The surface this nanobody covers is mostly β-strand, with aromatic and aliphatic side chains bordered by loops and short helical segments that carry charged residues. It belongs to a phage major tail protein of the TP901-1 family, from Bacillota.

Target sequence: MSVIQGKRIVYLYRLLDEAKTNDATAIAFTTENSTSISSDSDTVSTKSGSIRVPKDPETEIKATAIFSSENDEIAKKIKSAVMNGEMLEIWEANLDAPGDDTNEGKFAATYYHGYGTSYELTSNSEDHAEVALEFAIDGKGVDGYATISDEQQAIADLVFKDTKKDTSGE

Starting nanobody: EVQLVESGGGLVQAGGSLRLSCAASGSTFNILNMGWYRQAPGKQRVVVASILLGGSTYYSNSVKGRFTISRDNAKNTVYLQMNSLKPEDTAVYYCWLLESFDADYWGQGTQVTVSS

Computed backbone of the complex, before any changes:
């Protein structure tokens, strides 16, 4: 039996414009990722009553991270992409699903094209700053296998540790 | 190893049309994305258009409505139909493909020159 741990699903991001110069990167100190696929329906009136007609599915990706110098560069790029309507490439890879045979050394992954739709920086006096990102996916993702470099995995594995004193009163 | 061969570039007057073609040859496993980038003198290479394996397309704002990208998966070939060309479209156009999620391949480039 294999249970997929949350940190074993890695999201990598790259601006499509930067494909010549950059590899995709994770967002360091990510605390939550999600991929949501949903569909809605229209109500159509007929002589015998209303019926539901399904719409095409929509895919949304979200990421939340503790804002830091380690993710400032990619966060700024995504903010700019939100402002300017720039396309991103997003890889969603499962590090617990290694390939075999022709895909040995790779991991099961889904590749997306998406637009950034939200950049939200939140700060309060009691917590670290947090950046929340949302992406609307254009079309459908494409399943396959990806190589995830040691550098990409290292960034994805970064876990923010709060060095402030524990205030729980225990 | 994958090799990309572009064709169809050249000199054209403003308002004219060109069709670029790029064939991928060699051992190809899964070409998930194909596209065209361009680089004007002194500028960075930027995306013009791309097309996913499933047919979803992307166009930069500067070419929307004028350029159309398509692909023929049986031939591993991507096309860029460029209509209503402007002098600002003058650049070296590079074919690009993404194979196996992590392998980017680039053509040598083809010059497109649009005279006023």
């Amino acid at each position: 039996m294999s249970v997929i741990q949350g940190k074993r699903i890695v999201y990598l991001y790259r601006l499509l414009d930067e494909a010549k110069t950059n590899d995709a990167t994770a967002i360091a100190f990510t605390t939550e990722n999600s991929t949501s696929i949903s569909s809605d329906s229209d109500t159509v009136s007929t002589k015998s009553g209303s019926i539901r007609v399904p719409k095409d599915p929509e895919t949304e990706i979200k990421a939340t991270a503790i804002f830091s110098s380690e993710n400032d560069e990619i966060a700024k790029k995504i903010k700019s992409a939100v402002m300017n309507g720039e396309m991103l490439e997003i890889w969603e890879a499962n590090l617990d699903a290694p390939g075999d045979d022709t895909n040995e050394g790779k991991f099961a992954a889904t590749y997306y094209h998406g637009y950034g739709t939200s950049y939200e920086l939140t700060s309060n006096s009691e917590d670290h700053a947090e950046v929340a990102l949302e992406f609307a996916i254009d079309g459908k993702g494409v399943d396959g296998y990806a190589t995830i470099s040691d550098e990409q995995q290292a960034i994805a594995d970064l876990v923010f540790k709060d060095t402030k004193k524990d205030t729980s009163g225990e | 190893e994958v090799q990309l061969v572009e064709s169809g570039g050249g000199l054209v007057q403003a308002g004219g049309s060109l069709r670029l073609s790029c064939a991928a040859s060699g051992s190809t496993f899964n070409i998930l994305n194909m596209g065209w980038y361009r680089q004007a003198p002194g500028k960075q290479r930027v995306v013009v258009a791309s097309i996913l394996l499933g047919g979803s397309t992307y166009y930069s704002n500067s070419v929307k409505g004028r350029f159309t990208i398509s692909r023929d998966n049986a031939k591993n070939t991507v096309y860029l139909q460029m209509n209503s060309l402007k002098p600002e479209d003058t650049a070296v156009y590079y074919c690009w493909l993404l194979e196996s999620f992590d392998a980017d391949y680039w053509g040598q480039g083809t010059q497109v020159t649009v005279s006023s």

All structures and binding effects here are model predictions, and experiments might show otherwise. Residues are numbered sequentially along each chain, not by an antibody scheme. Each step mutates the best design so far and is compared with it.

## Step 1: Position 102

The binder's CDR3 changes from D to N at position 102, where the aspartate hydrogen-bonds to target T147. The mutation is predicted to be neutral and is not kept. The asparagine rests against T147 and bonds to its backbone, so the charge seems dispensable here.

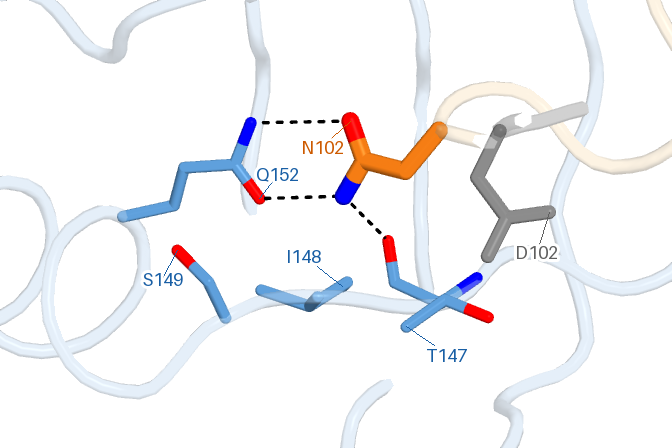
D to N at position 102, with the old side chain gray, the new one orange, and target T147, I148, S149 and Q152 blue. Throughout, dashed lines are the polar contacts of just the one model drawn; the text counts only contacts that most of the models share.

## Step 2: Position 104

D to K at position 104 reverses the charge of a CDR3 residue salt-bridged to target R14. This is computed to be highly unfavorable, and the aspartate stays. No reliable binding pose emerges, plausibly because lysine would repel the arginine.

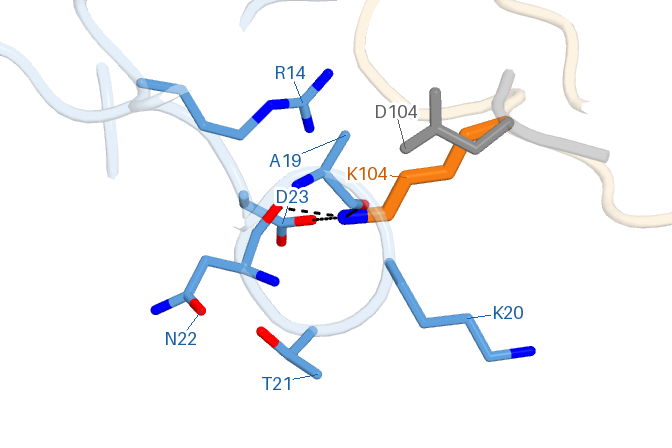
D to K at position 104, near target R14, K20 and D23.

## Step 3: Position 52

In CDR2, L to W at position 52 enlarges a side chain lying against target Y111 and H113. The variant is predicted to bind far worse and is dropped. Its placement on the target becomes uncertain, perhaps because the indole is too bulky.

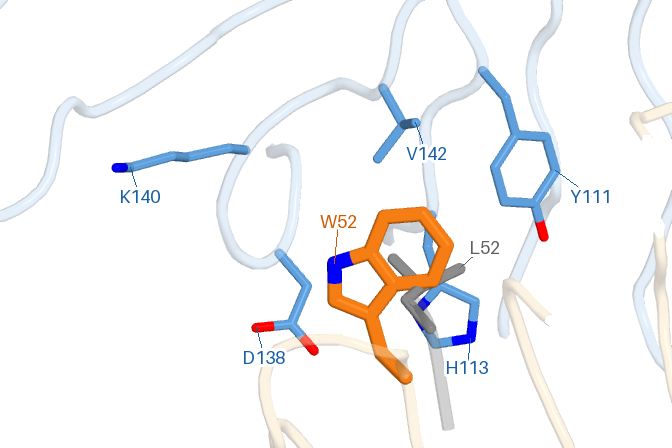
L to W at position 52, beside target Y111, H113 and V142.

## Step 4: Position 33

N to Y at position 33 replaces a CDR1 amide that hydrogen-bonds to target Y111 and H113. The mutation is expected to reduce affinity sharply, so it is discarded. The complex is no longer well defined, and tyrosine probably cannot reproduce those short-range bonds.

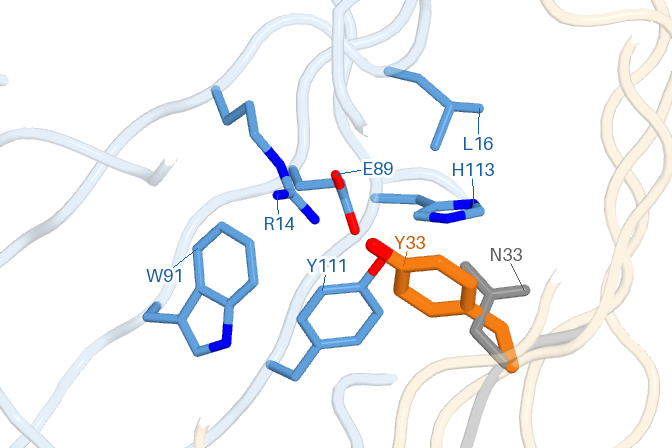
N to Y at position 33, with the variant overlaid on the earlier pose near target W91, Y111 and H113.

## Step 5: Position 101

F to P at position 101 removes a CDR3 ring that contacts target W91, A109 to Y111, and G144 to A146. The change is predicted to be advantageous and is carried forward.

Proline keeps target W91 and A146 and reaches L12 and I148, while its backbone hydrogen-bonds to Q152 and the backbone of A24. Binder L98 now meets target W91, and binder S100 meets target A146. Proline restricts backbone rotation, which may hold the loop in a shape that suits this surface.

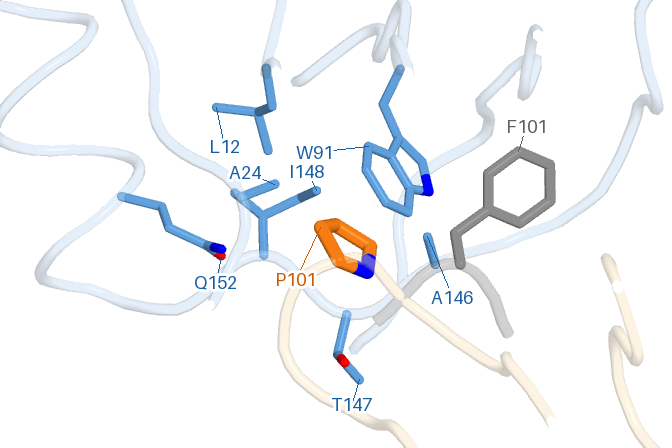
F to P at position 101, with the old binder overlaid on the new pose among target L12, A24, W91 and I148.

## Step 6: Position 96

W to Y at position 96 shrinks a CDR3 aromatic that covers target L16 and A19. Predicted to be very damaging, it is not retained. The variant has no dependable pose, suggesting that this nonpolar patch needs the broader ring.

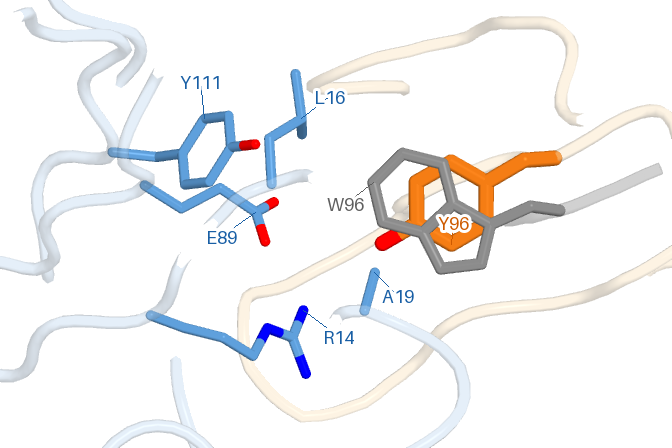
W to Y at position 96, near target R14, L16 and A19.

## Step 7: Position 53

L to A at position 53 trims a CDR2 side chain that touches target V142. The result is computed to be strongly unfavorable, and leucine stays. Alanine makes no lasting contact, probably because it is too short.

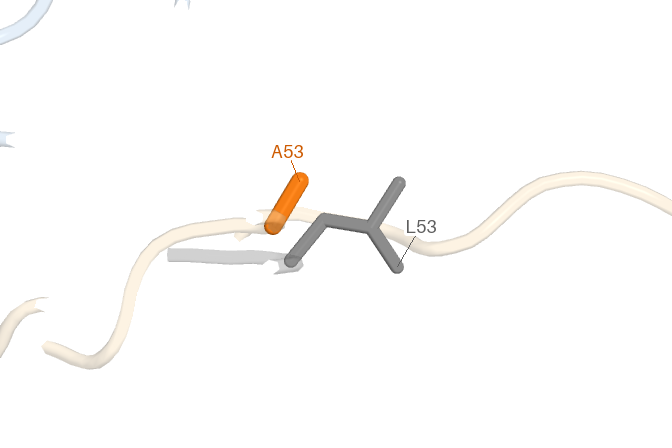
L to A at position 53, with the old binder overlaid on the new pose and no target residue close enough to draw.

## Step 8: Position 53

L to Q at position 53 offers target V142 a polar neighbor of about leucine's size. This variant is predicted to bind much worse and is set aside. Glutamine finds no steady partner, and the binder sits differently. Together with step 7, this suggests that both reach and nonpolar character matter.

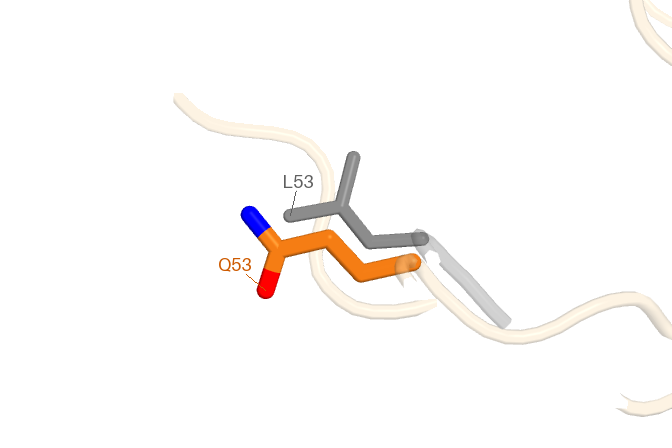
L to Q at position 53, with the old binder overlaid on the new pose and no target residue within drawing range.

## Step 9: Position 102

D to N at position 102 returns, now beside binder P101. The aspartate hydrogen-bonds to target T147 and also touches S149. The mutation is expected to enhance affinity and joins the best design so far.

Asparagine contacts target D23, T147 and Q152, hydrogen-bonding to the last, and binder L32 gains contact with target W91. The proline-containing loop may bring this position near the acidic D23, where a neutral amide would be preferred. That could explain the difference from step 1.

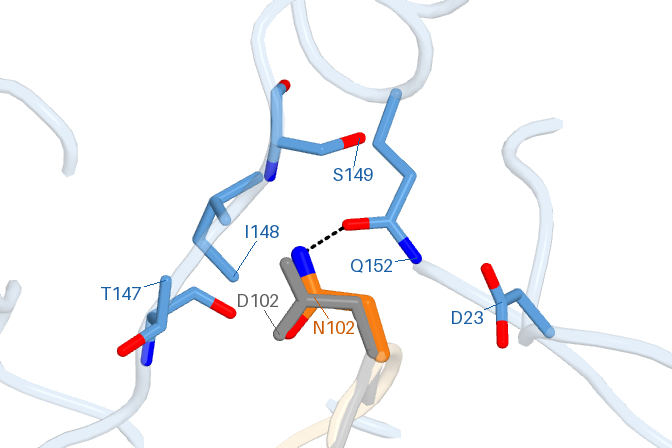
D to N at position 102, among target D23, T147, S149 and Q152.

## Step 10: Position 52

L to F at position 52 puts a ring where leucine now meets target Y111, H113 and V142. It is predicted to be harmful and is not kept.

Phenylalanine touches target M87 and H113 but leaves Y111 and V142. Among other shifts, target H113 bonds to binder S56 instead of N33, and binder S100 loses its bond to target T147. The ring seems to disturb the fit well beyond its own site.

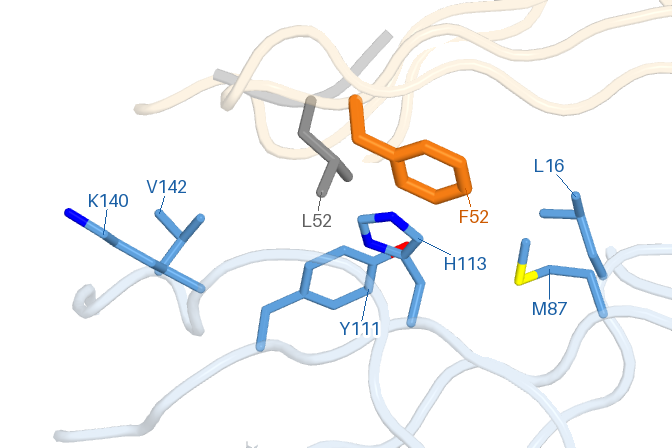
L to F at position 52, near target M87, Y111, H113 and V142.

## Step 11: Positions 98 and 100

L to I at position 98 comes with S to T at position 100. The leucine lies against target W91 and Y111, while the serine touches A146 and bonds to the T147 backbone. The pair is computed to be very unfavorable, and both are dropped. No convincing complex results. Branching near the backbone may crowd CDR3, but neither mutation can be singled out.

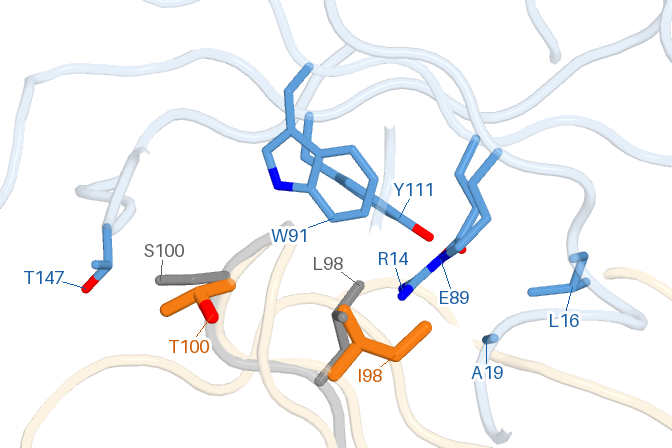
L to I at position 98 and S to T at position 100, with target W91, Y111 and T147.

## Step 12: Position 52

L to Y at position 52 places a phenol at leucine's contact with target Y111, H113 and V142. Leucine stays, as the change is expected to reduce affinity greatly.

Tyrosine keeps those neighbors and bonds to the target K140 backbone, but binder S100 and P101 lose their bonds to target T147 and A24. As with the other aromatics here, making room for a ring appears to cost more than it gains.

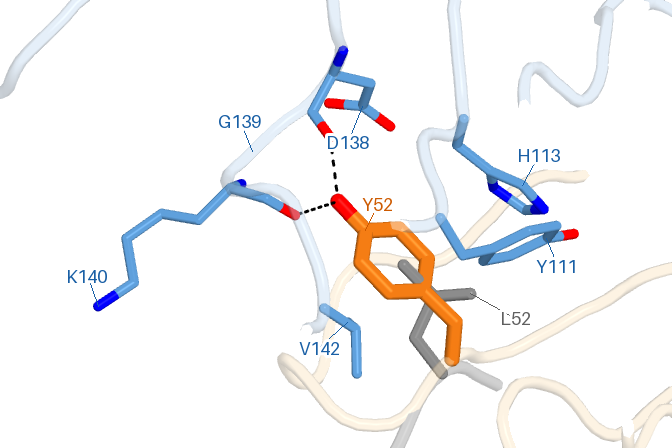
L to Y at position 52, beside target Y111, H113, K140 and V142.

## Step 13: Positions 30 and 100

N to W at position 30, in CDR1, accompanies S to T at position 100. The old residues hydrogen-bond to the target backbone at Y145 and T147, respectively. The combination is predicted to be severely damaging and is discarded.

Tryptophan makes no stable contact, threonine retains only target A146, and binder P101 loses its hold on target A24 and I148. Threonine is a suspect because it also appears in step 11, though it is never tested alone.

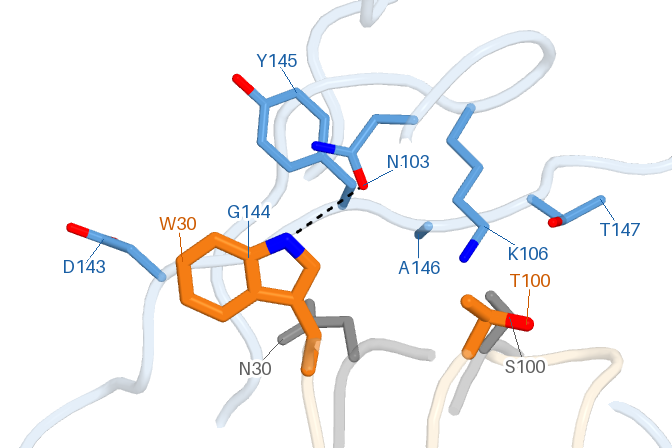
N to W at position 30 and S to T at position 100, near target Y145, A146 and T147.

## Step 14: Position 99

E to L at position 99 removes a CDR3 carboxylate paired with target K106. The variant is predicted to bind worse, so glutamate remains. Leucine only grazes target Y145, and binder S100 parts from target T147. A new bond from binder N30 to the target D143 backbone apparently cannot make up for this and the lost salt bridge.

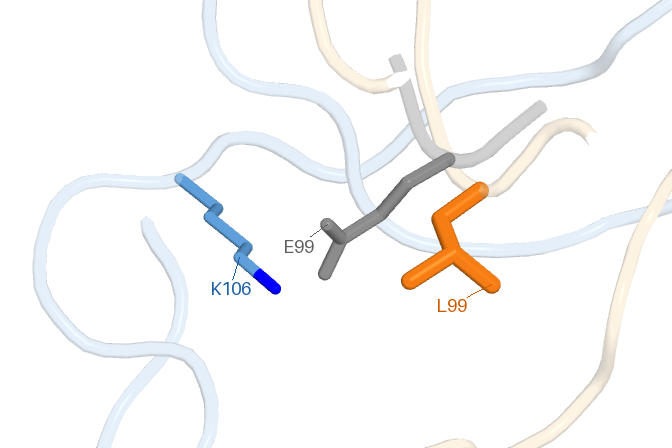
E to L at position 99, beside target K106.

## Step 15: Position 33

N to Y at position 33 is repeated with the altered CDR3, the asparagine still bonding to target Y111 and H113. Again it is predicted to be very harmful and is rejected. The pose is unresolved, which suggests that the need for a small polar residue persists.

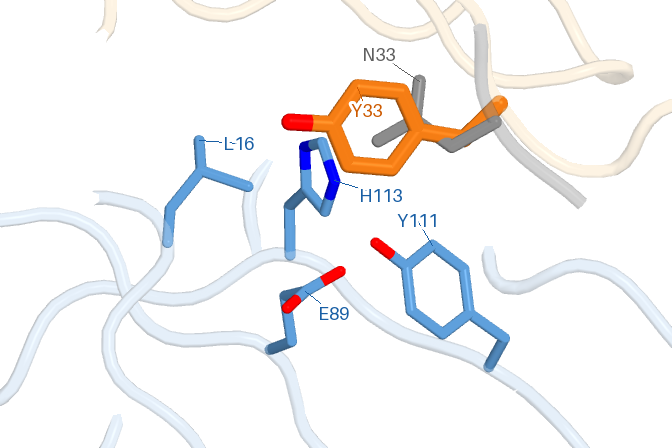
N to Y at position 33, near target E89, Y111 and H113.

## Step 16: Position 104

D to F at position 104 replaces an aspartate that pairs with target R14 but also lies near the like-charged D23. The mutation is computed to be strongly unfavorable and is left behind. As with lysine, the binder cannot be placed reliably. The salt bridge likely outweighs any repulsion from D23.

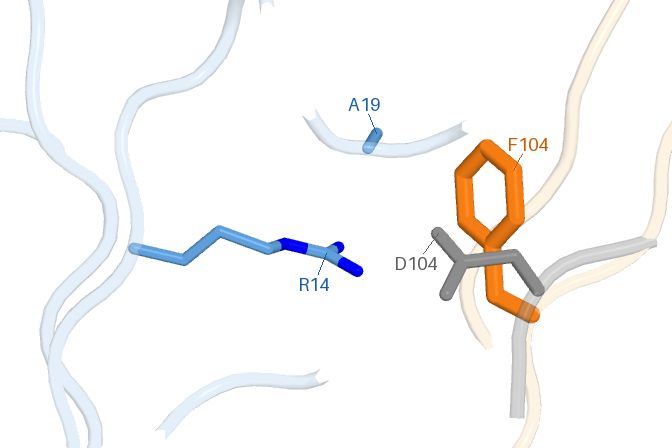
D to F at position 104, with the variant overlaid on the earlier pose near target R14 and A19.

## Step 17: Positions 30 and 98

N to D at position 30 is paired with L to M at position 98. The asparagine bonds to the target Y145 backbone, and the leucine contacts target W91 and Y111. Together they are predicted to be helpful, and both are kept.

Methionine holds the same aromatic partners, aspartate has no persistent contact, and binder L32 leaves target W91. Flexible methionine may fit the rings more comfortably, but the contacts do not explain the gain, and neither mutation is isolated.

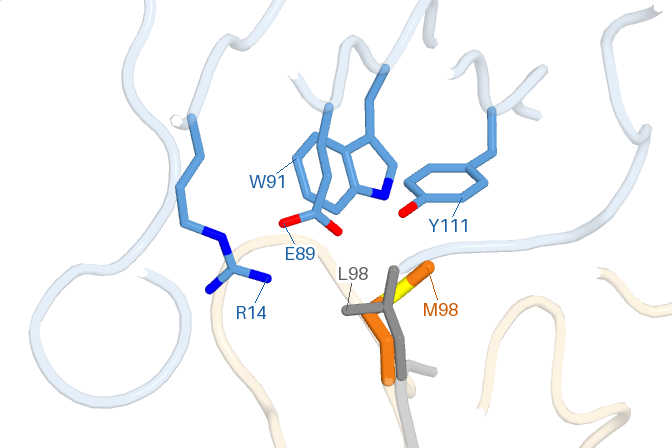
L to M at position 98, among target R14, E89, W91 and Y111.

## Step 18: Positions 52 and 58

Within CDR2, L to F at position 52 joins Y to L at position 58. The original leucine touches target Y111, H113 and V142, and the tyrosine covers target L16 and M87. This variant is predicted to bind far worse and is not adopted. It yields no trustworthy pose. Phenylalanine alone has a milder effect in step 10, so losing the tyrosine may add harm, although the backgrounds differ.

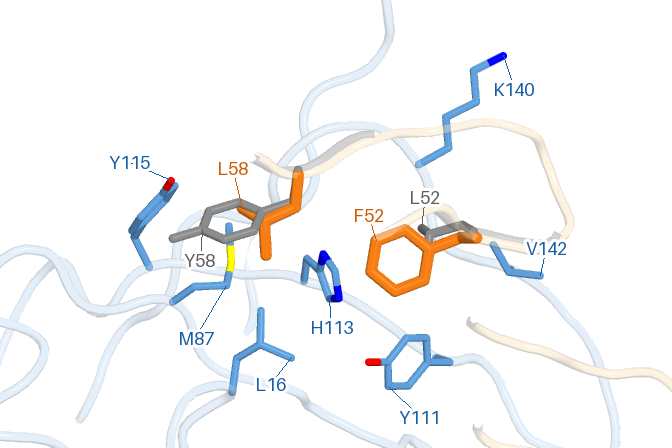
L to F at position 52 and Y to L at position 58, overlaid on the earlier pose near target L16, M87, Y111 and H113.

## The resulting design

The best design overall comes from step 17 and is predicted to bind far better than the starting nanobody, with a confidently modelled interface. It carries N to D at position 30, L to M at position 98, F to P at position 101 and D to N at position 102.

Final sequence: EVQLVESGGGLVQAGGSLRLSCAASGSTFDILNMGWYRQAPGKQRVVVASILLGGSTYYSNSVKGRFTISRDNAKNTVYLQMNSLKPEDTAVYYCWLMESPNADYWGQGTQVTVSS

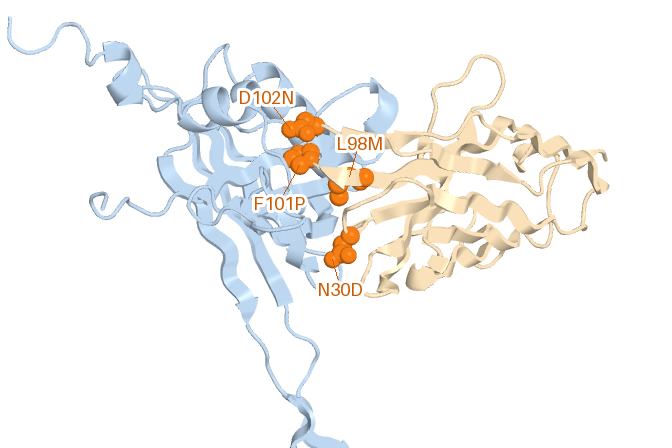
The whole final complex, with the target pale blue, the binder pale orange, and side chains that differ from the start as orange spheres.

## What this target wants

In the binder's CDR3, the predictions favor proline at 101 against target L12, W91 and I148, followed by a neutral amide at 102. They favor acids at 99 and 104, facing target K106 and R14, and tryptophan at 96 over target L16 and A19. Methionine at 98 and aspartate at 30 are supported only as a pair.

Elsewhere, they favor a small hydrogen-bonding residue at 33 for target Y111 and H113, and leucines at 52 and 53 around target V142. Serine at 100 and tyrosine at 58 seem worth keeping, on evidence from paired mutations.

The changes to avoid are aromatic rings at 33 or 52, a short or polar residue at 53, a smaller ring at 96, and loss of either salt bridge. On this surface, a new local contact is not expected to improve binding if it loosens CDR3's hydrogen bonds to the target backbone.